User: Which surface does this minibinder cover on the hydrophobic surface binding protein A-domain-containing protein from Mycena metata?

Target, possibly a single domain: MVQLPTLSLLSLSLSFLFARGYSISFKRSAVQLETDISTVAAEISSLDTQVTAFPATGGSLLQVLATHTAITNLEGGITTATTDLVAAGPLDEVNATAIVTALQDLVPVFLDALNKLSIKEPSVAAASSAGKALFLSDLKNLKAATDLFLEDLAAAVPPDLQEEVREIQEELDGGFGTAITAYS

Starting binder: NDFFKEKAKKLESSLIEFENSGLDDDKKEEFKEILKELMKEVEEHPDDEDDEDVKQFILIAELALEALSDN

Modelled complex:
């Protein structure tokens, strides 16, 4: 009898490959969410740059369109992050801390963009009343996407990080409230 | 929903190209007539006005009509 347990070796190999498959998939979901947050940070910086360059008087159609594009790109990036957050499910302490820290770092730039957009409403309105109405719609959509992401994040992080997520949302809602009021 | 999102993107691209290179008066009138027909169709179907993609399209079309009317 020379037949070794070939079926046992095959079963062990399949179990090992199966475990590798699960581990790789889980790691890719967490990496994808962190990539999404990096994209959102870049889109926030792009929006801040665009609004900073928007003149205090005499805005143009191209500047209105470019600003609209920056807002809708950011909304799209946040929506993608929400989709990948839901797919990742509950976050462990390490991943949740990395995500929350990254979000805390982008809040000042996001608030700066919202504040500058609010200040520049007279220039936007003077250039185009349709542009003012478009920015109001954009801001409401962006706020809704941002609130949804942060609500899903608060549900996904461990309890010790939930208050920090809530504080991020409160700060951003303040900035959105100011900008939406200015464009109303 | 995807129909109006696509049309809004095409309209945005056309406006950017118009602002960068300009259009002659015949092309401007053609764009105005197309926009007016699309806006009329949207306004005749009020259930579509709750769609965010439709709302965005209407606002971009209004922006385009403003820009085209300045000439």

Expert: Its first and fourth helices cover a mostly helical patch, where target Leu61, Leu62, Leu65, Ala130 and Leu134 lie beside polar His68, Ser128, Ser137 and Asp138. All structures and binding effects here are computed estimates, which experiments would have to confirm.

User: What happens with Gln56Lys and Glu66Gln in the binder's fourth helix?

Expert: Gln56 hydrogen-bonds to target Ser137 and Asp138, while Glu66 bonds to target Ser128 and the Ala130 backbone. Predicted affinity is far lower, so the starting binder remains the parent sequence. No reliable pose emerges, and neither change can be singled out.

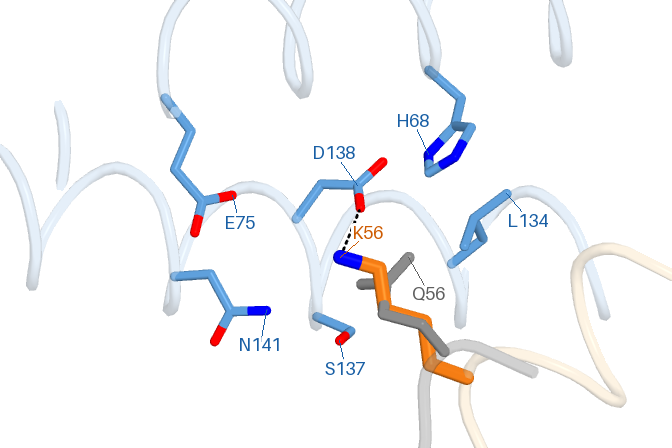
Gln56Lys near target Ser137 and Asp138, with the old side chain gray, the new one orange and target residues blue. The close-ups each come from a single predicted structure, whose polar contacts are dashed; the discussion ignores those that don't recur across predictions.

User: What about Lys9Ile, in the first helix?

Expert: Lys9 has no stable contact with the target. The design has lower predicted affinity and is dropped. Its placement is uncertain, so contacts offer no explanation.

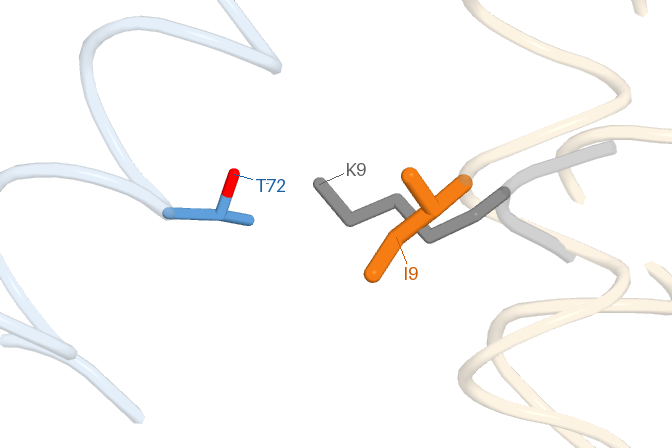
Lys9Ile with target Thr72.

User: And Glu12Ile with Glu52Asn?

Expert: Glu12, in the first helix, hydrogen-bonds to target His68; Glu52, in the fourth, only grazes target Asn141. Predicted affinity is higher, making this the parent sequence. Ile12 rests against target Leu65, and Asn52 hydrogen-bonds to Asn141. Hydrophobic packing and an amide pairing could both help, but their shares are unknown.

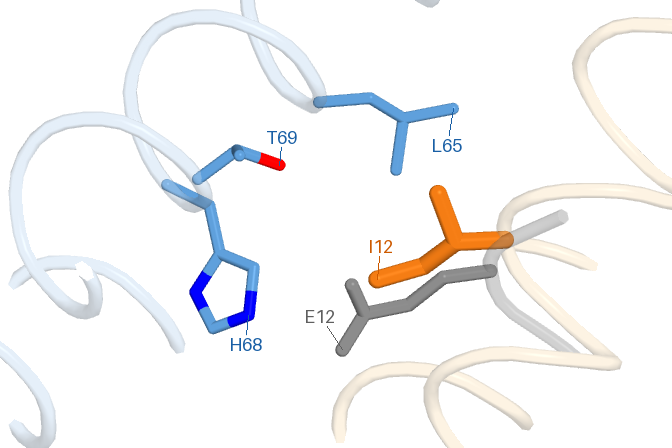
Glu12Ile beside target Leu65, His68 and Thr69.

User: How does Glu19Val fare?

Expert: Glu19 lies against target Leu62 from the first helix. This change gives far lower predicted affinity and is discarded. The binder has no dependable pose; valine, though hydrophobic, may be too short to cover that leucine.

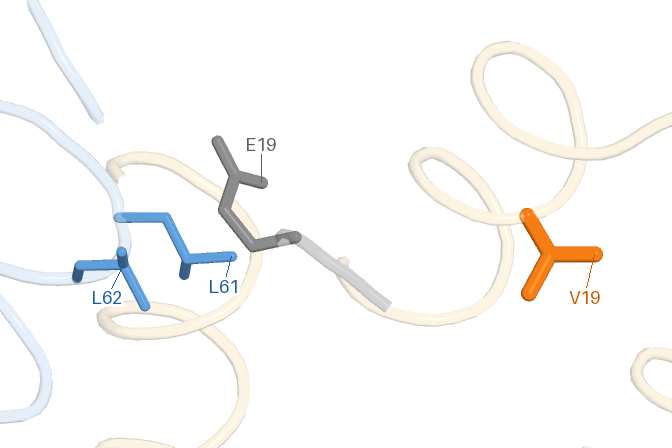
Glu19Val laid onto the earlier design's pose, with target Leu61 and Leu62.

User: What does Ala64Met do?

Expert: Ala64, in the fourth helix, makes no lasting target contact. With methionine, predicted affinity is much lower, and alanine stays. The pose is unresolved, though the added bulk might disturb how the helix sits.

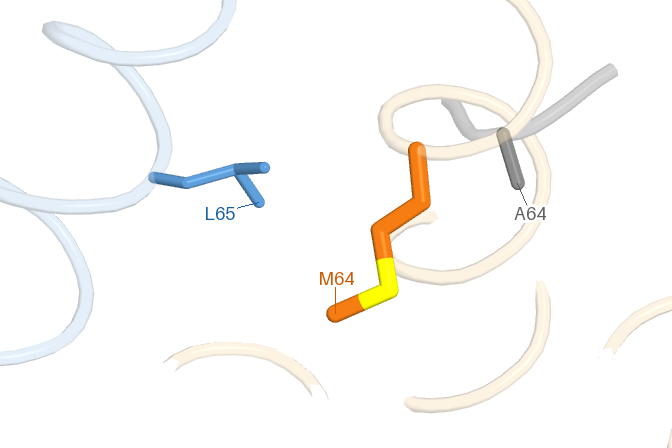
Ala64Met with target Leu65.

User: And Glu66Gln alone?

Expert: Glu66 bonds to target Ser128 and both bonds to and leans on Ala130. The predicted affinity is higher, and this becomes the parent sequence. Gln66 keeps only the Ser128 bond, while binder Asn52 gains one to target Ser137. Binder Leu15 shifts from target Leu65 to Leu62, and binder Ile16 and Leu63 lose touch with target Leu62 and Leu61, respectively. A neutral amide of equal length may suit this uncharged spot better.

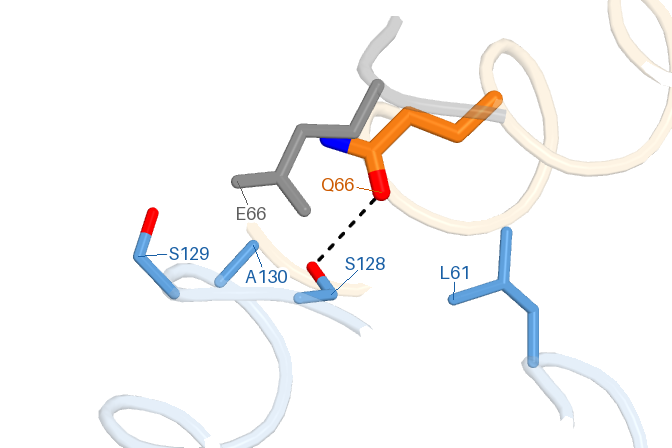
Glu66Gln near target Leu61, Ser128 and Ala130.

User: What about Glu19His with Ile60Val?

Expert: Glu19 touches target Leu62, and Ile60, in the fourth helix, touches target His68 and Leu134. Together the changes yield lower predicted affinity, so neither is kept. His19 and Val60 retain those contacts, Val60 adds target Leu65, and binder Lys5 forms a salt bridge with target Glu75. These contacts don't account for the decline.

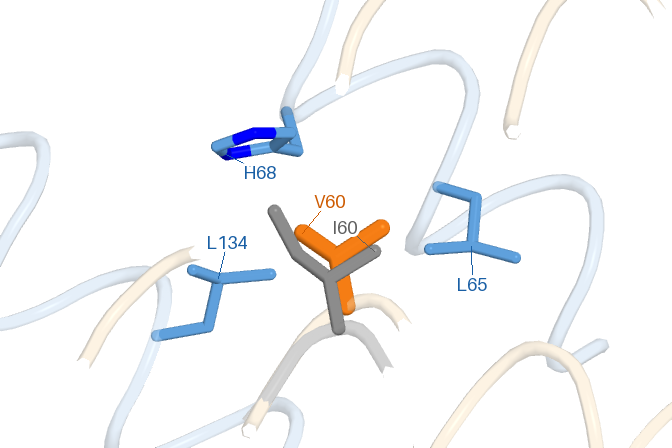
Ile60Val among target Leu65, His68 and Leu134.

User: How does Gln66Asn compare?

Expert: Gln66 hydrogen-bonds to target Ser128. Predicted affinity is far lower with asparagine, and the parent sequence stands. Asn66 merely brushes target Leu61, and binder Leu15 loses target Leu62. One carbon shorter, the amide probably cannot reach the serine.

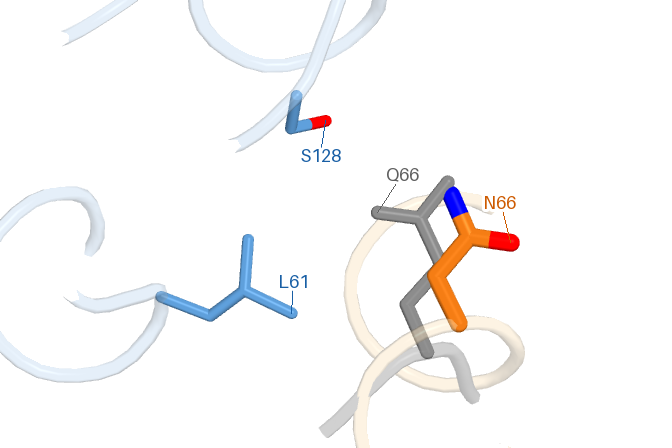
Gln66Asn with target Leu61 and Ser128.

User: And Gln56Tyr?

Expert: Gln56 sits against target Leu134 and Ser137, bonding to Ser137 and Asp138. The result is a much lower predicted affinity, so glutamine stays. Tyr56 instead bonds to and packs against target His68, and binder Asn52 loses its bonds to Ser137 and Asn141. The large ring seems to displace the binder from this polar cluster.

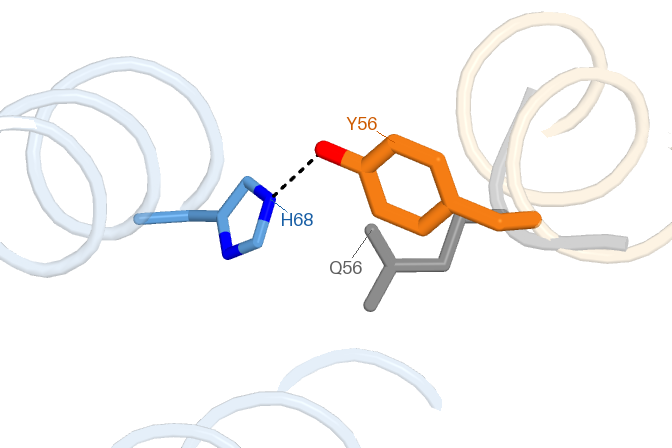
Gln56Tyr with target His68, the old binder laid onto the new pose.

User: What comes of Glu62Met?

Expert: Binder Glu62, in the fourth helix, just skims target Ala130. Predicted affinity comes out far lower, and the change is set aside. Met62 does pack against Ala130, while binder Leu15 moves from target Leu62 to Leu65. That shift might be costly, but the contacts give no clear cause.

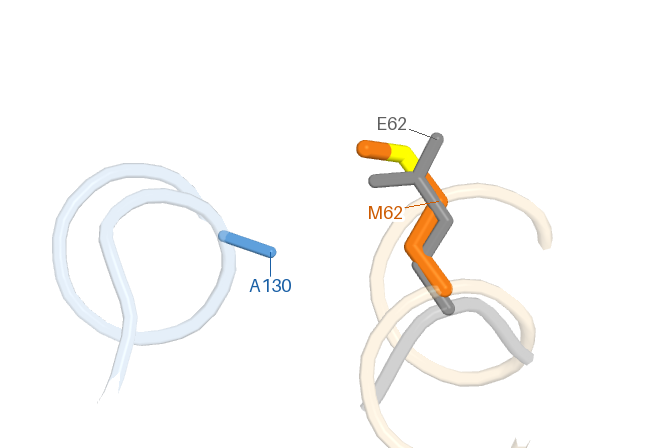
Glu62Met with target Ala130.

User: What about Ile12Leu?

Expert: Ile12 rests on target Leu65. Leucine leaves predicted affinity far lower and is not adopted. No trustworthy pose is found. Since the two residues are isomers, shape probably matters here beyond hydrophobicity.

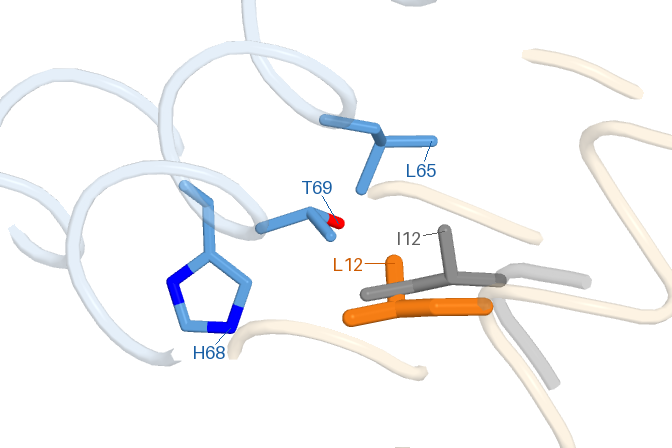
Ile12Leu near target Leu65, His68 and Thr69.

User: And Gln66Thr?

Expert: This replaces the glutamine bonded to target Ser128. Predicted affinity is lower, so Gln66 remains. Thr66 lies against target Leu61 without the serine bond. Like asparagine, it appears too short to span a gap that glutamate and glutamine both bridge.

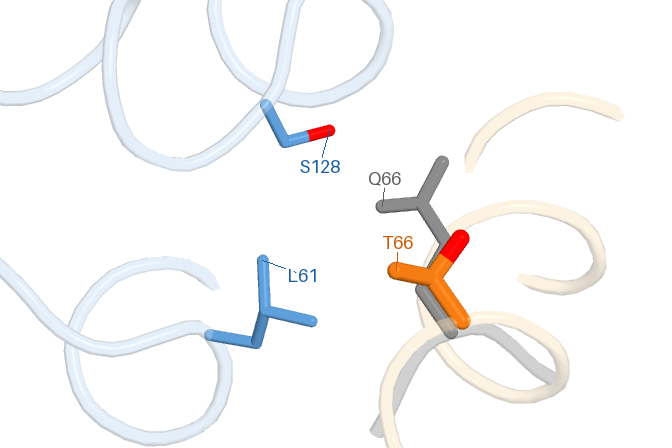
Gln66Thr with target Leu61 and Ser128.

User: How does Leu63Ile do?

Expert: From the fourth helix, Leu63 contacts target Val64, Leu65, Ala130 and Gly131. Isoleucine gives higher predicted affinity and enters the parent sequence. It trades Val64 for target Leu61 and keeps the rest. Branching nearer the backbone may fit this nonpolar hollow more snugly.

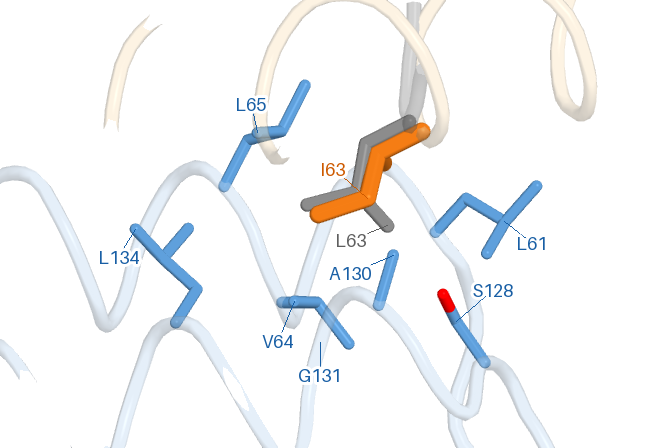
Leu63Ile among target Leu61, Val64, Leu65, Ala130 and Gly131.

User: What about Phe3Tyr with Ile34Lys?

Expert: Neither Phe3, in the first helix, nor Ile34, in the second, steadily touches the target. Predicted affinity is higher for the pair, and both join the parent sequence. The new residues also lack steady target contacts, so any benefit is presumably indirect and can't be assigned to either.

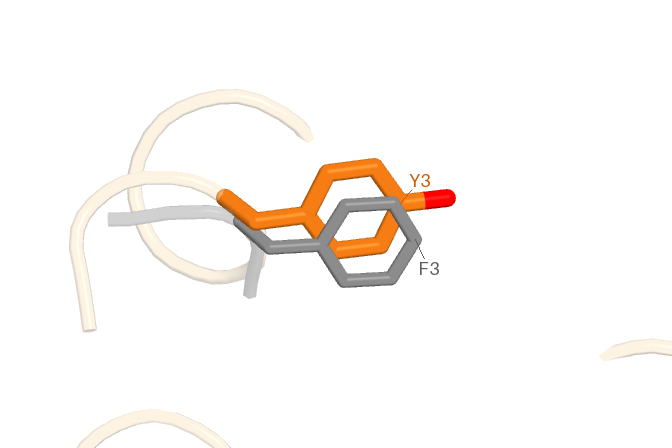
Phe3Tyr, with no target residue close enough to draw.

User: And Asn1Leu with Gln56Lys?

Expert: Asn1, at the binder's flexible tip, has no regular target contact; Gln56 touches target Leu134 and bonds to Ser137 and Asp138. This design has far lower predicted affinity and is left behind. Leu1 stays off the interface, while Lys56 packs against the same target residues and forms a salt bridge with Asp138, but loses the Ser137 bond. Charge pairing may not replace glutamine's ability to both donate and accept hydrogen bonds, although lysine is never tested alone.

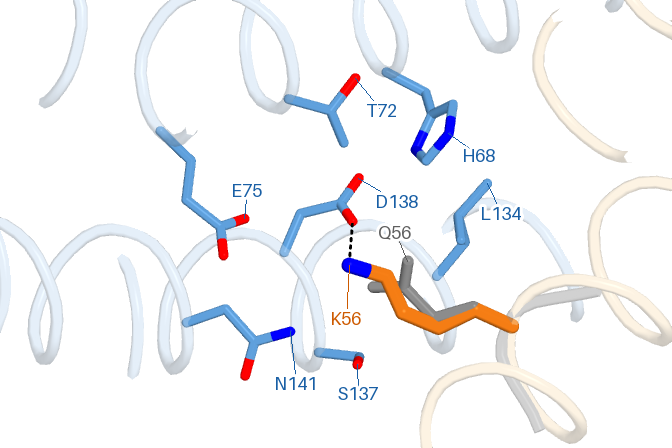
Gln56Lys near target Leu134, Ser137 and Asp138.

User: What happens with Lys27Glu and Ala64Met?

Expert: Neither Lys27, in the second helix, nor Ala64 holds a target contact. Predicted affinity is lower, leaving the parent sequence unchanged. Glu27 stays clear of the target, and Met64 reaches target Leu65. Given methionine's earlier result alone, its bulk may cost more than that contact returns.

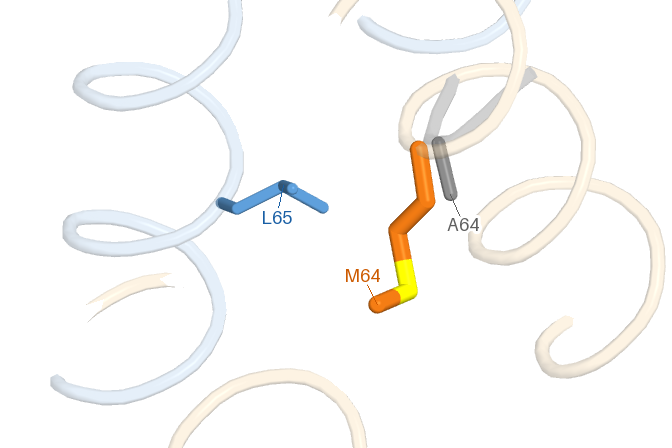
Ala64Met beside target Leu65.

User: Which design is best overall?

Expert: The one combining Phe3Tyr, Glu12Ile, Ile34Lys, Glu52Asn, Leu63Ile and Glu66Gln. Its predicted affinity is far higher than the starting binder's, and its interface is modelled with confidence.

Final binder: NDYFKEKAKKLISSLIEFENSGLDDDKKEEFKEKLKELMKEVEEHPDDEDDNDVKQFILIAEIALQALSDN

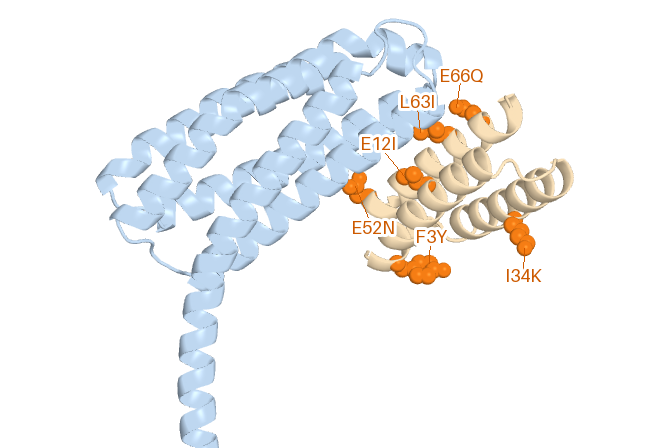
The final complex, with the target pale blue, the binder pale orange and side chains that differ from the start as orange spheres.

User: So what does this target want from a binder?

Expert: The predictions favor a closely fitted hydrophobic center bordered by neutral amides. Binder Ile12, Leu15, Leu59, Ile60, Ile63 and Ala67 cover the target's leucines and neighboring alanines, with Glu19 lying along target Leu62. Isoleucine is preferred over leucine at binder positions 12 and 63.

At one edge, binder Gln56 bonds to target Ser137 and Asp138, and Asn52 to Ser137 and Asn141. At the other, binder position 66 needs enough length to reach target Ser128, with glutamine the best residue tried.

The predictions argue against shorter side chains at binder position 66, valine at 19, tyrosine and probably lysine at 56, methionine at 62 or 64, and isoleucine at 9. An added contact or salt bridge is not, by itself, a sign of higher predicted affinity.